# Shaping a Minibinder for CheX

A glutamate sits at the edge of a methionine-rich patch on the chemotaxis protein CheX from Propionispira, placing a negative charge beside a pliable, oily surface. A 92-residue minibinder is modelled against this site. All structures and effects on binding described here come from computation rather than experiment.

Target sequence: MDIKLVNPFIESVATIMPQMGFQKITRGKMGMGQRSLKSLGVTALVGFSNSICGNVAYNMTNMTACHIASTMMMGMPIMQLDEMAESAISELANMLSANVATKLSSKQHPVDISTPSLTVGEDFFVDISEDQYLIIEMNIDGTILEVNIKIA

Starting binder sequence: SVLEVLKQGKARMNAMGADIDVELIEKDGKLVLKFTAVDEYGTYEAEVEVEDLLDKKKFDEELEKKLRQGFGEVMAQIFIERRRERRRRRRR

Binder helix 2 supplies most of the starting interface. Its Phe79 lies against that glutamate, CheX Glu91, as well as target Met72, Met73, Ser87 and Ala88, and the arginines that follow pair with target Glu83, Glu86 and Glu91. From helix 1, binder Met16 reaches target Met20 and Met95. Every substitution is in the binder, and each variant is compared with the working design, the best so far.

## The methionine patch and the arginine-rich tail

Changing Met13 to Phe and Gly72 to Arg is predicted to diminish binding greatly. Met13, in helix 1, has no steady target contact, while Gly72, in helix 2, grazes target Met73, Met74 and Met76. The variant has no reliable bound arrangement. A long, charged side chain may fit poorly among these methionines, though Phe13 could also contribute.

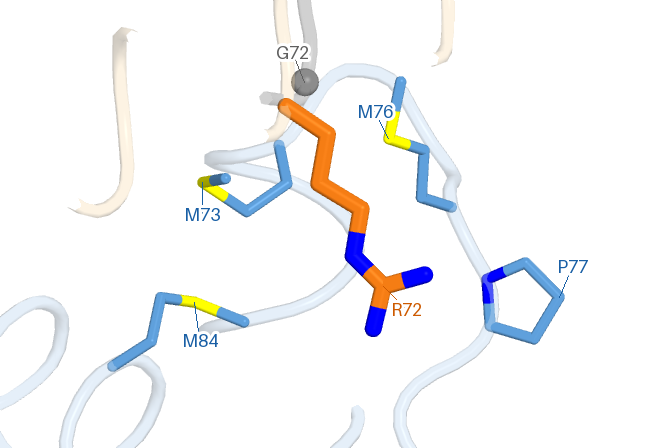
Gly72 to Arg near target Met73, Met76 and Met84, with the old side chain gray, the new one orange and target residues blue. Each close-up shows one of several predicted models, with close polar atoms joined by dashes; the description keeps to bonds found in a majority of the models.

With Arg84 to Gln and Arg86 to Thr, predicted affinity decreases sharply. These helix 2 arginines form salt bridges with target Glu83 and Glu91, respectively, and Arg86 also rests against target Asn94. Neutral replacements cannot pair charges, which may explain why the binder's placement becomes uncertain.

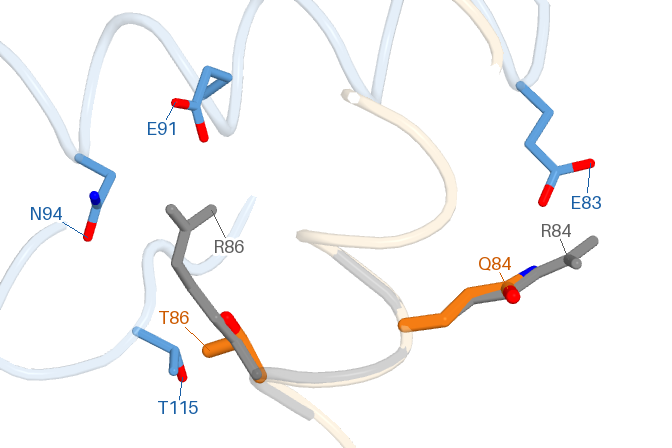
Arg84 to Gln and Arg86 to Thr, overlaid on the earlier pose, with target Glu83, Glu91 and Asn94.

Arg90 to Ala is expected to enhance affinity. Near the end of helix 2, the arginine lies against target Thr115, which alanine only brushes, and binder Phe71 also loses contact with target Met74. These losses do not explain the gain. Ala90 enters the working design.

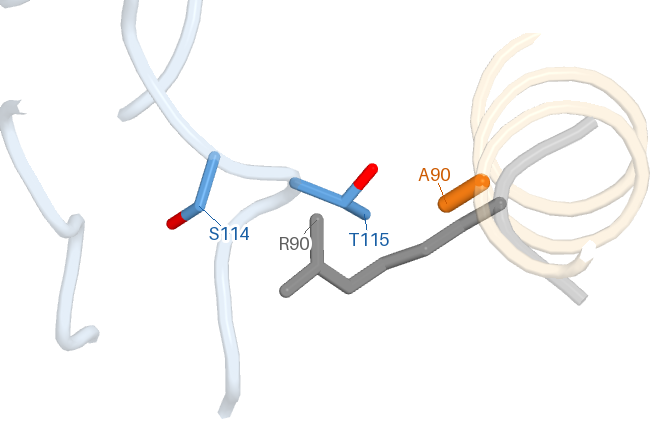
Arg90 to Ala beside target Ser114 and Thr115.

## The central contacts

Substituting Met16 to Asn and Arg83 to Lys is expected to reduce affinity greatly. Met16 nestles against target Met20, whereas the shorter, polar asparagine only skims target Met20 and Met72. Lys83 keeps arginine's contact with target Ser87 but loses Ser90 and the salt bridge to Glu86. Conserving a charge does not necessarily conserve its interactions.

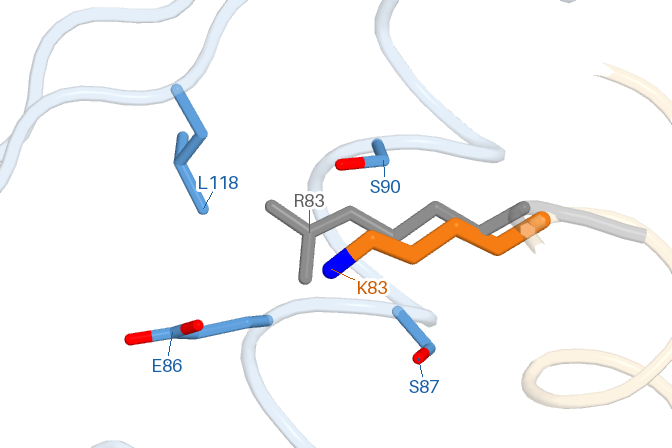
Arg83 to Lys with target Glu86, Ser87 and Ser90.

For Phe79 to Leu with Arg83 to Trp, predicted affinity decreases steeply. No dependable complex emerges. The variant gives up both the ring spanning the methionine patch's edge and the charge paired with target Glu86, and either loss could be responsible.

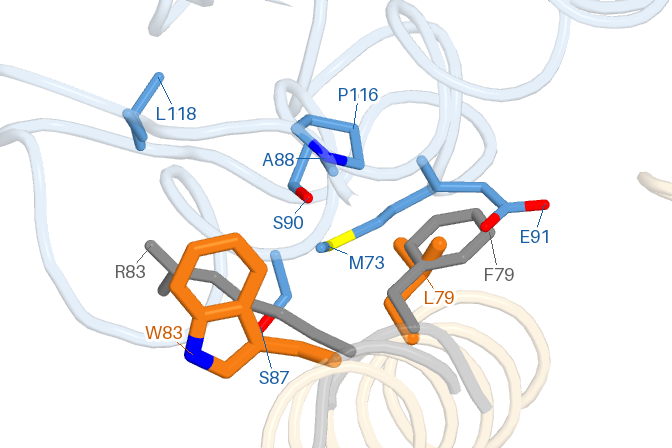
Phe79 to Leu and Arg83 to Trp among target Met73, Ser87, Ser90 and Glu91.

Met16 to Leu combined with Arg83 to Pro is predicted to diminish binding severely, leaving the binder without a well-defined position. Leucine stays hydrophobic but may fit target Met20 differently. Proline cannot bridge to target Glu86 and, lacking a backbone amide hydrogen, probably distorts helix 2.

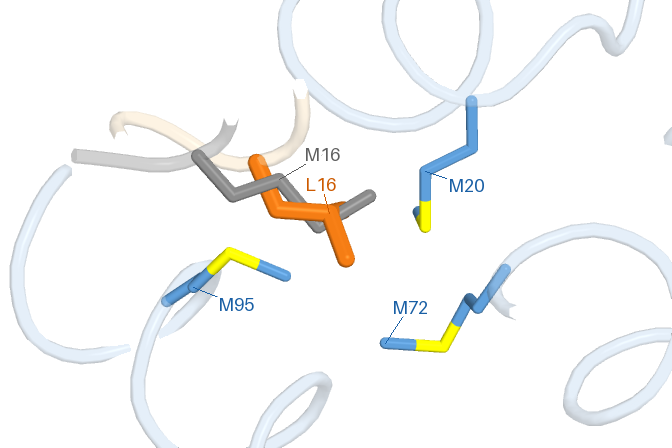
Met16 to Leu near target Met20, Met72 and Met95.

Pairing Phe79 to Leu with Arg83 to Glu is expected to reduce affinity sharply. The new contacts cannot be assigned with confidence. Besides removing the ring, this variant puts a negative charge where arginine meets target Glu86, plausibly turning attraction into repulsion.

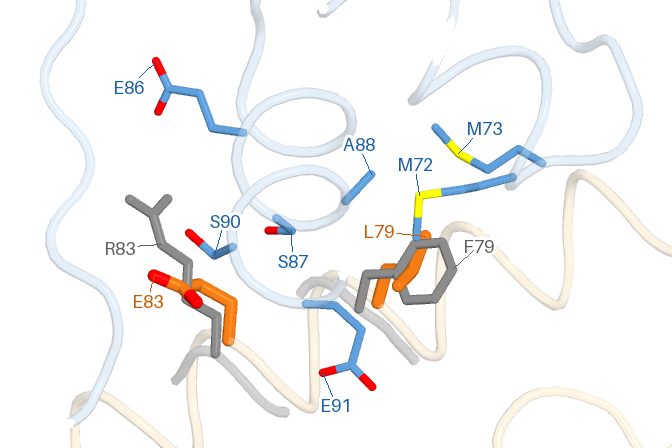
Phe79 to Leu and Arg83 to Glu with target Met72, Met73, Glu86 and Glu91.

When Ala18 to Val accompanies Phe79 to Leu, predicted affinity decreases. Binder position 18 lies in a loop and makes no steady target contact in either form. Leu79 retains target Met73, Ser87, Ala88 and Glu91 but no longer reaches Met72, suggesting that it underfills the site. Added packing of binder Arg83 on target Glu86 and a hydrogen bond from binder Arg86 to target Ser90 do not compensate. The loss is milder than in the other Leu79 variants, which hints that keeping Arg83 matters.

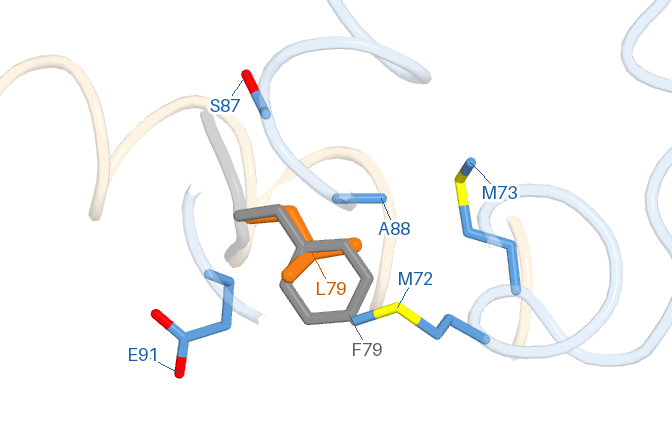
Phe79 to Leu against target Met72, Met73, Ser87, Ala88 and Glu91.

A variant carrying Ala76 to Val and Phe79 to His is predicted to diminish binding greatly. Its bound geometry is unresolved. Ala76, in helix 2, fits against target Met73 and Met84, where branched valine may be crowded, and histidine offers the methionines a smaller, more polar ring.

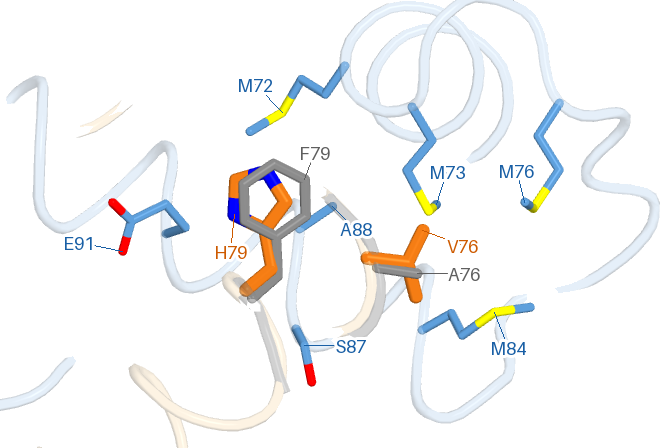
Ala76 to Val and Phe79 to His, overlaid on the earlier pose, with target Met72, Met73 and Met84.

With Phe79 to Tyr and Arg83 to Leu, predicted affinity decreases drastically, and the model cannot place the binder reliably. Tyrosine's hydroxyl may lack room or a partner in the phenylalanine site, while leucine cannot supply the salt bridge to target Glu86.

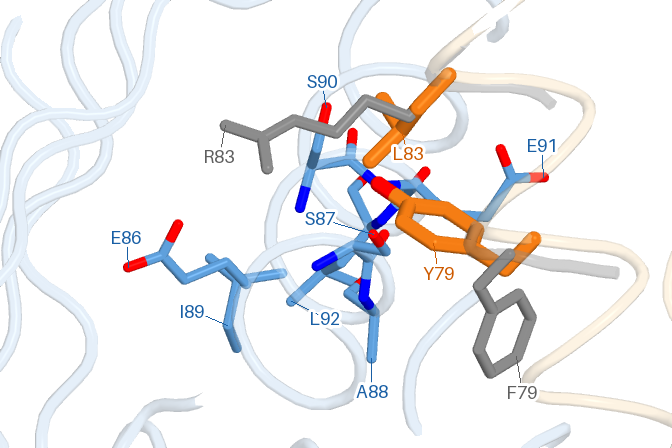
Phe79 to Tyr and Arg83 to Leu, overlaid on the earlier pose, with target Glu86, Ser87, Ala88 and Glu91.

## The two helices around the methionines

Together, Met16 to Glu and Glu73 to Lys are expected to reduce affinity greatly. Beforehand, Met16 contacts target Met20, and binder Glu73, in helix 2, just grazes target Met76. Afterward, no trustworthy arrangement remains. The cost of placing Glu16's charge among methionines is a plausible cause, although the charge reversal at 73 may contribute.

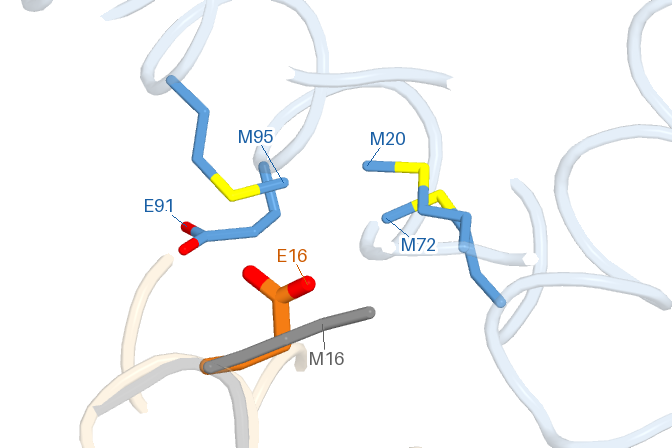
Met16 to Glu, overlaid on the earlier pose, with target Met20, Met72, Glu91 and Met95.

Met75 to Phe with Phe79 to Ile is predicted to diminish binding. Binder position 75, in helix 2, trades glancing contacts with target Met72 and Met73 for firmer contact with Met74, and binder Arg83 gains packing against target Glu86. Ile79, however, keeps only target Ser87, Ala88 and Glu91. A ring one turn away apparently cannot replace Phe79's reach to target Met72 and Met73.

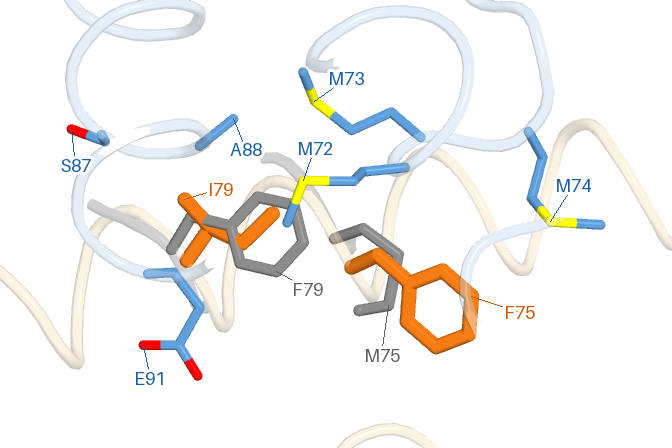
Met75 to Phe and Phe79 to Ile with target Met72, Met73, Met74 and Glu91.

Changing Arg12 to Ile and Lys66 to Arg is predicted to boost binding greatly. Arg12, in helix 1, has no steady target partner, but isoleucine settles against target Met20. Binder Gln8 and Arg68 gain contact with target Met74, and binder Ala15 with target Gln19, while binder Ala76 loses target Met73. Position 66, in helix 2, has no steady target contact before or after. Broader hydrophobic packing by helix 1 is therefore the likelier explanation, though neither substitution is tested alone. Both join the working design.

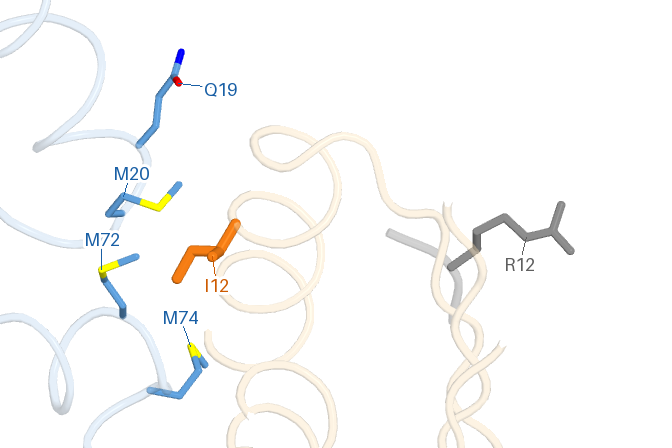
Arg12 to Ile, with the old binder overlaid on the new pose, near target Gln19, Met20 and Met74.

## The acidic helix and the interface rim

Phe71 to Gln plus Arg83 to Thr is expected to reduce affinity sharply. In the working design, Phe71 on helix 2 again lies against target Met74, and Arg83 engages target Glu86, Ser87 and Ser90. The variant finds no convincing placement, perhaps because it sacrifices a hydrophobic contact and a salt bridge at once.

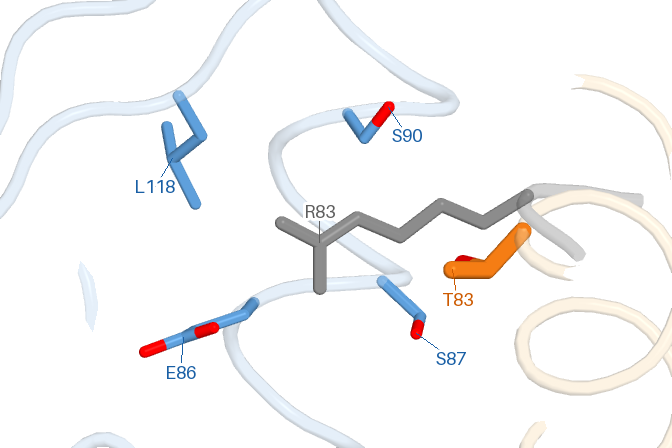
Arg83 to Thr, overlaid on the earlier pose, with target Glu86, Ser87 and Ser90.

With Arg82 to Lys and Arg84 to Lys, predicted affinity decreases. Both helix 2 salt bridges disappear: Lys82 merely rests against target Glu91, and Lys84 scarcely reaches target Glu83. Binder Ala15 and Met16 also lose target Gln19 and Met20, respectively. Arginine's longer reach and broad guanidinium group may suit at least one of these positions better.

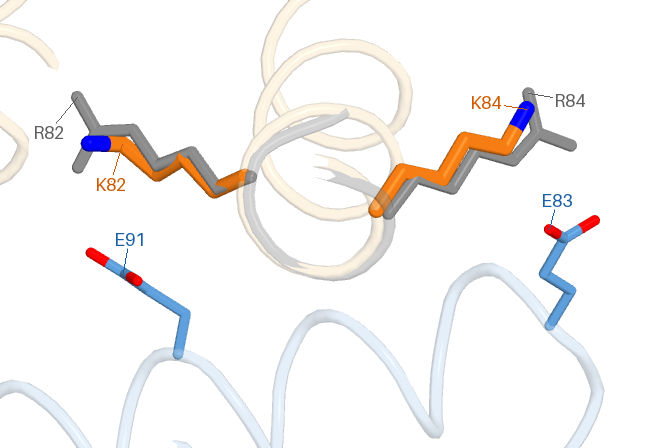
Arg82 to Lys and Arg84 to Lys with target Glu83 and Glu91.

The combination of Glu26 to Arg and Glu73 to Met is expected to enhance affinity. Binder position 26, in strand 1, has no steady target contact in either form, and binder position 73 still only brushes target Met76. Elsewhere, binder Arg86 gains a hydrogen bond to target Ser90 and contact with Thr115. The substituted residues' own contacts do not explain the gain, although shedding negative charge might help at an acidic site. The working design takes both substitutions.

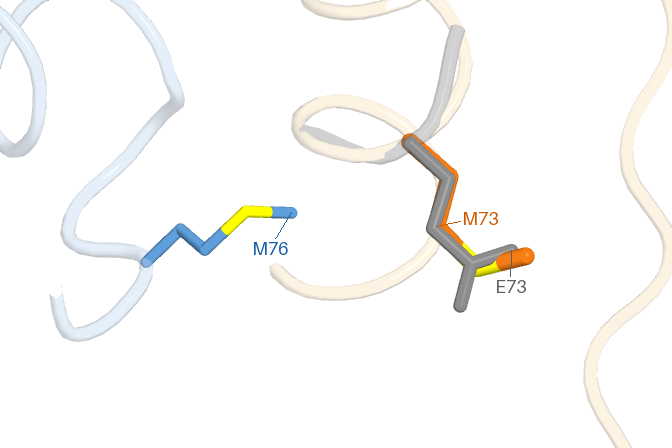
Glu73 to Met beside target Met76.

Arg84 to Glu leaves predicted affinity essentially unchanged. The salt bridge with target Glu83 gives way to two neighboring negative charges, so that bridge appears to contribute little, perhaps because water screens it. By inference, the earlier paired losses involving binder Arg84 may owe more to Arg86 and Arg82. The working design keeps Arg84.

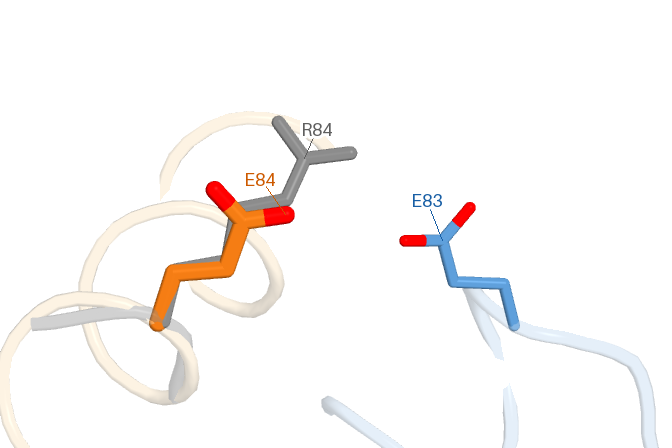
Arg84 to Glu beside target Glu83.

## The whole interface

The best design carries Arg12 to Ile, Glu26 to Arg, Lys66 to Arg, Glu73 to Met and Arg90 to Ala. Its predicted affinity is far higher than that of the starting binder, and its interface is modelled with confidence.

Final binder sequence: SVLEVLKQGKAIMNAMGADIDVELIRKDGKLVLKFTAVDEYGTYEAEVEVEDLLDKKKFDEELEKRLRQGFGMVMAQIFIERRRERRRRARR

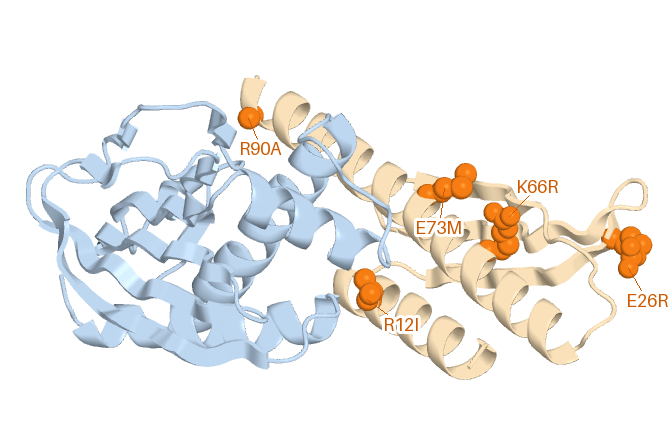
The final complex, with CheX pale blue, the binder pale orange and side chains that differ from the start as orange spheres.

The predictions favor a binder that covers the CheX methionines with hydrophobic side chains and meets the adjacent glutamates with arginines. At the center, they favor binder Phe79, spanning target Met72, Met73 and Glu91, and binder Arg83, paired with target Glu86. Every variant replacing either fares worse, though always with a second substitution present. Binder Arg82 and Arg86 hold target Glu91, binder Ile12 and Met16 cover target Met20, and binder Phe71 and Met75 lie against target Met74. Binder position 84 tolerates charge reversal, and position 90 does better with alanine than arginine.

With the caution that paired substitutions require, the predictions disfavor polar residues at binder position 16, added bulk at 72 and 76, smaller or more polar side chains at 79, and replacement of the arginines facing target Glu86 and Glu91, even by lysine.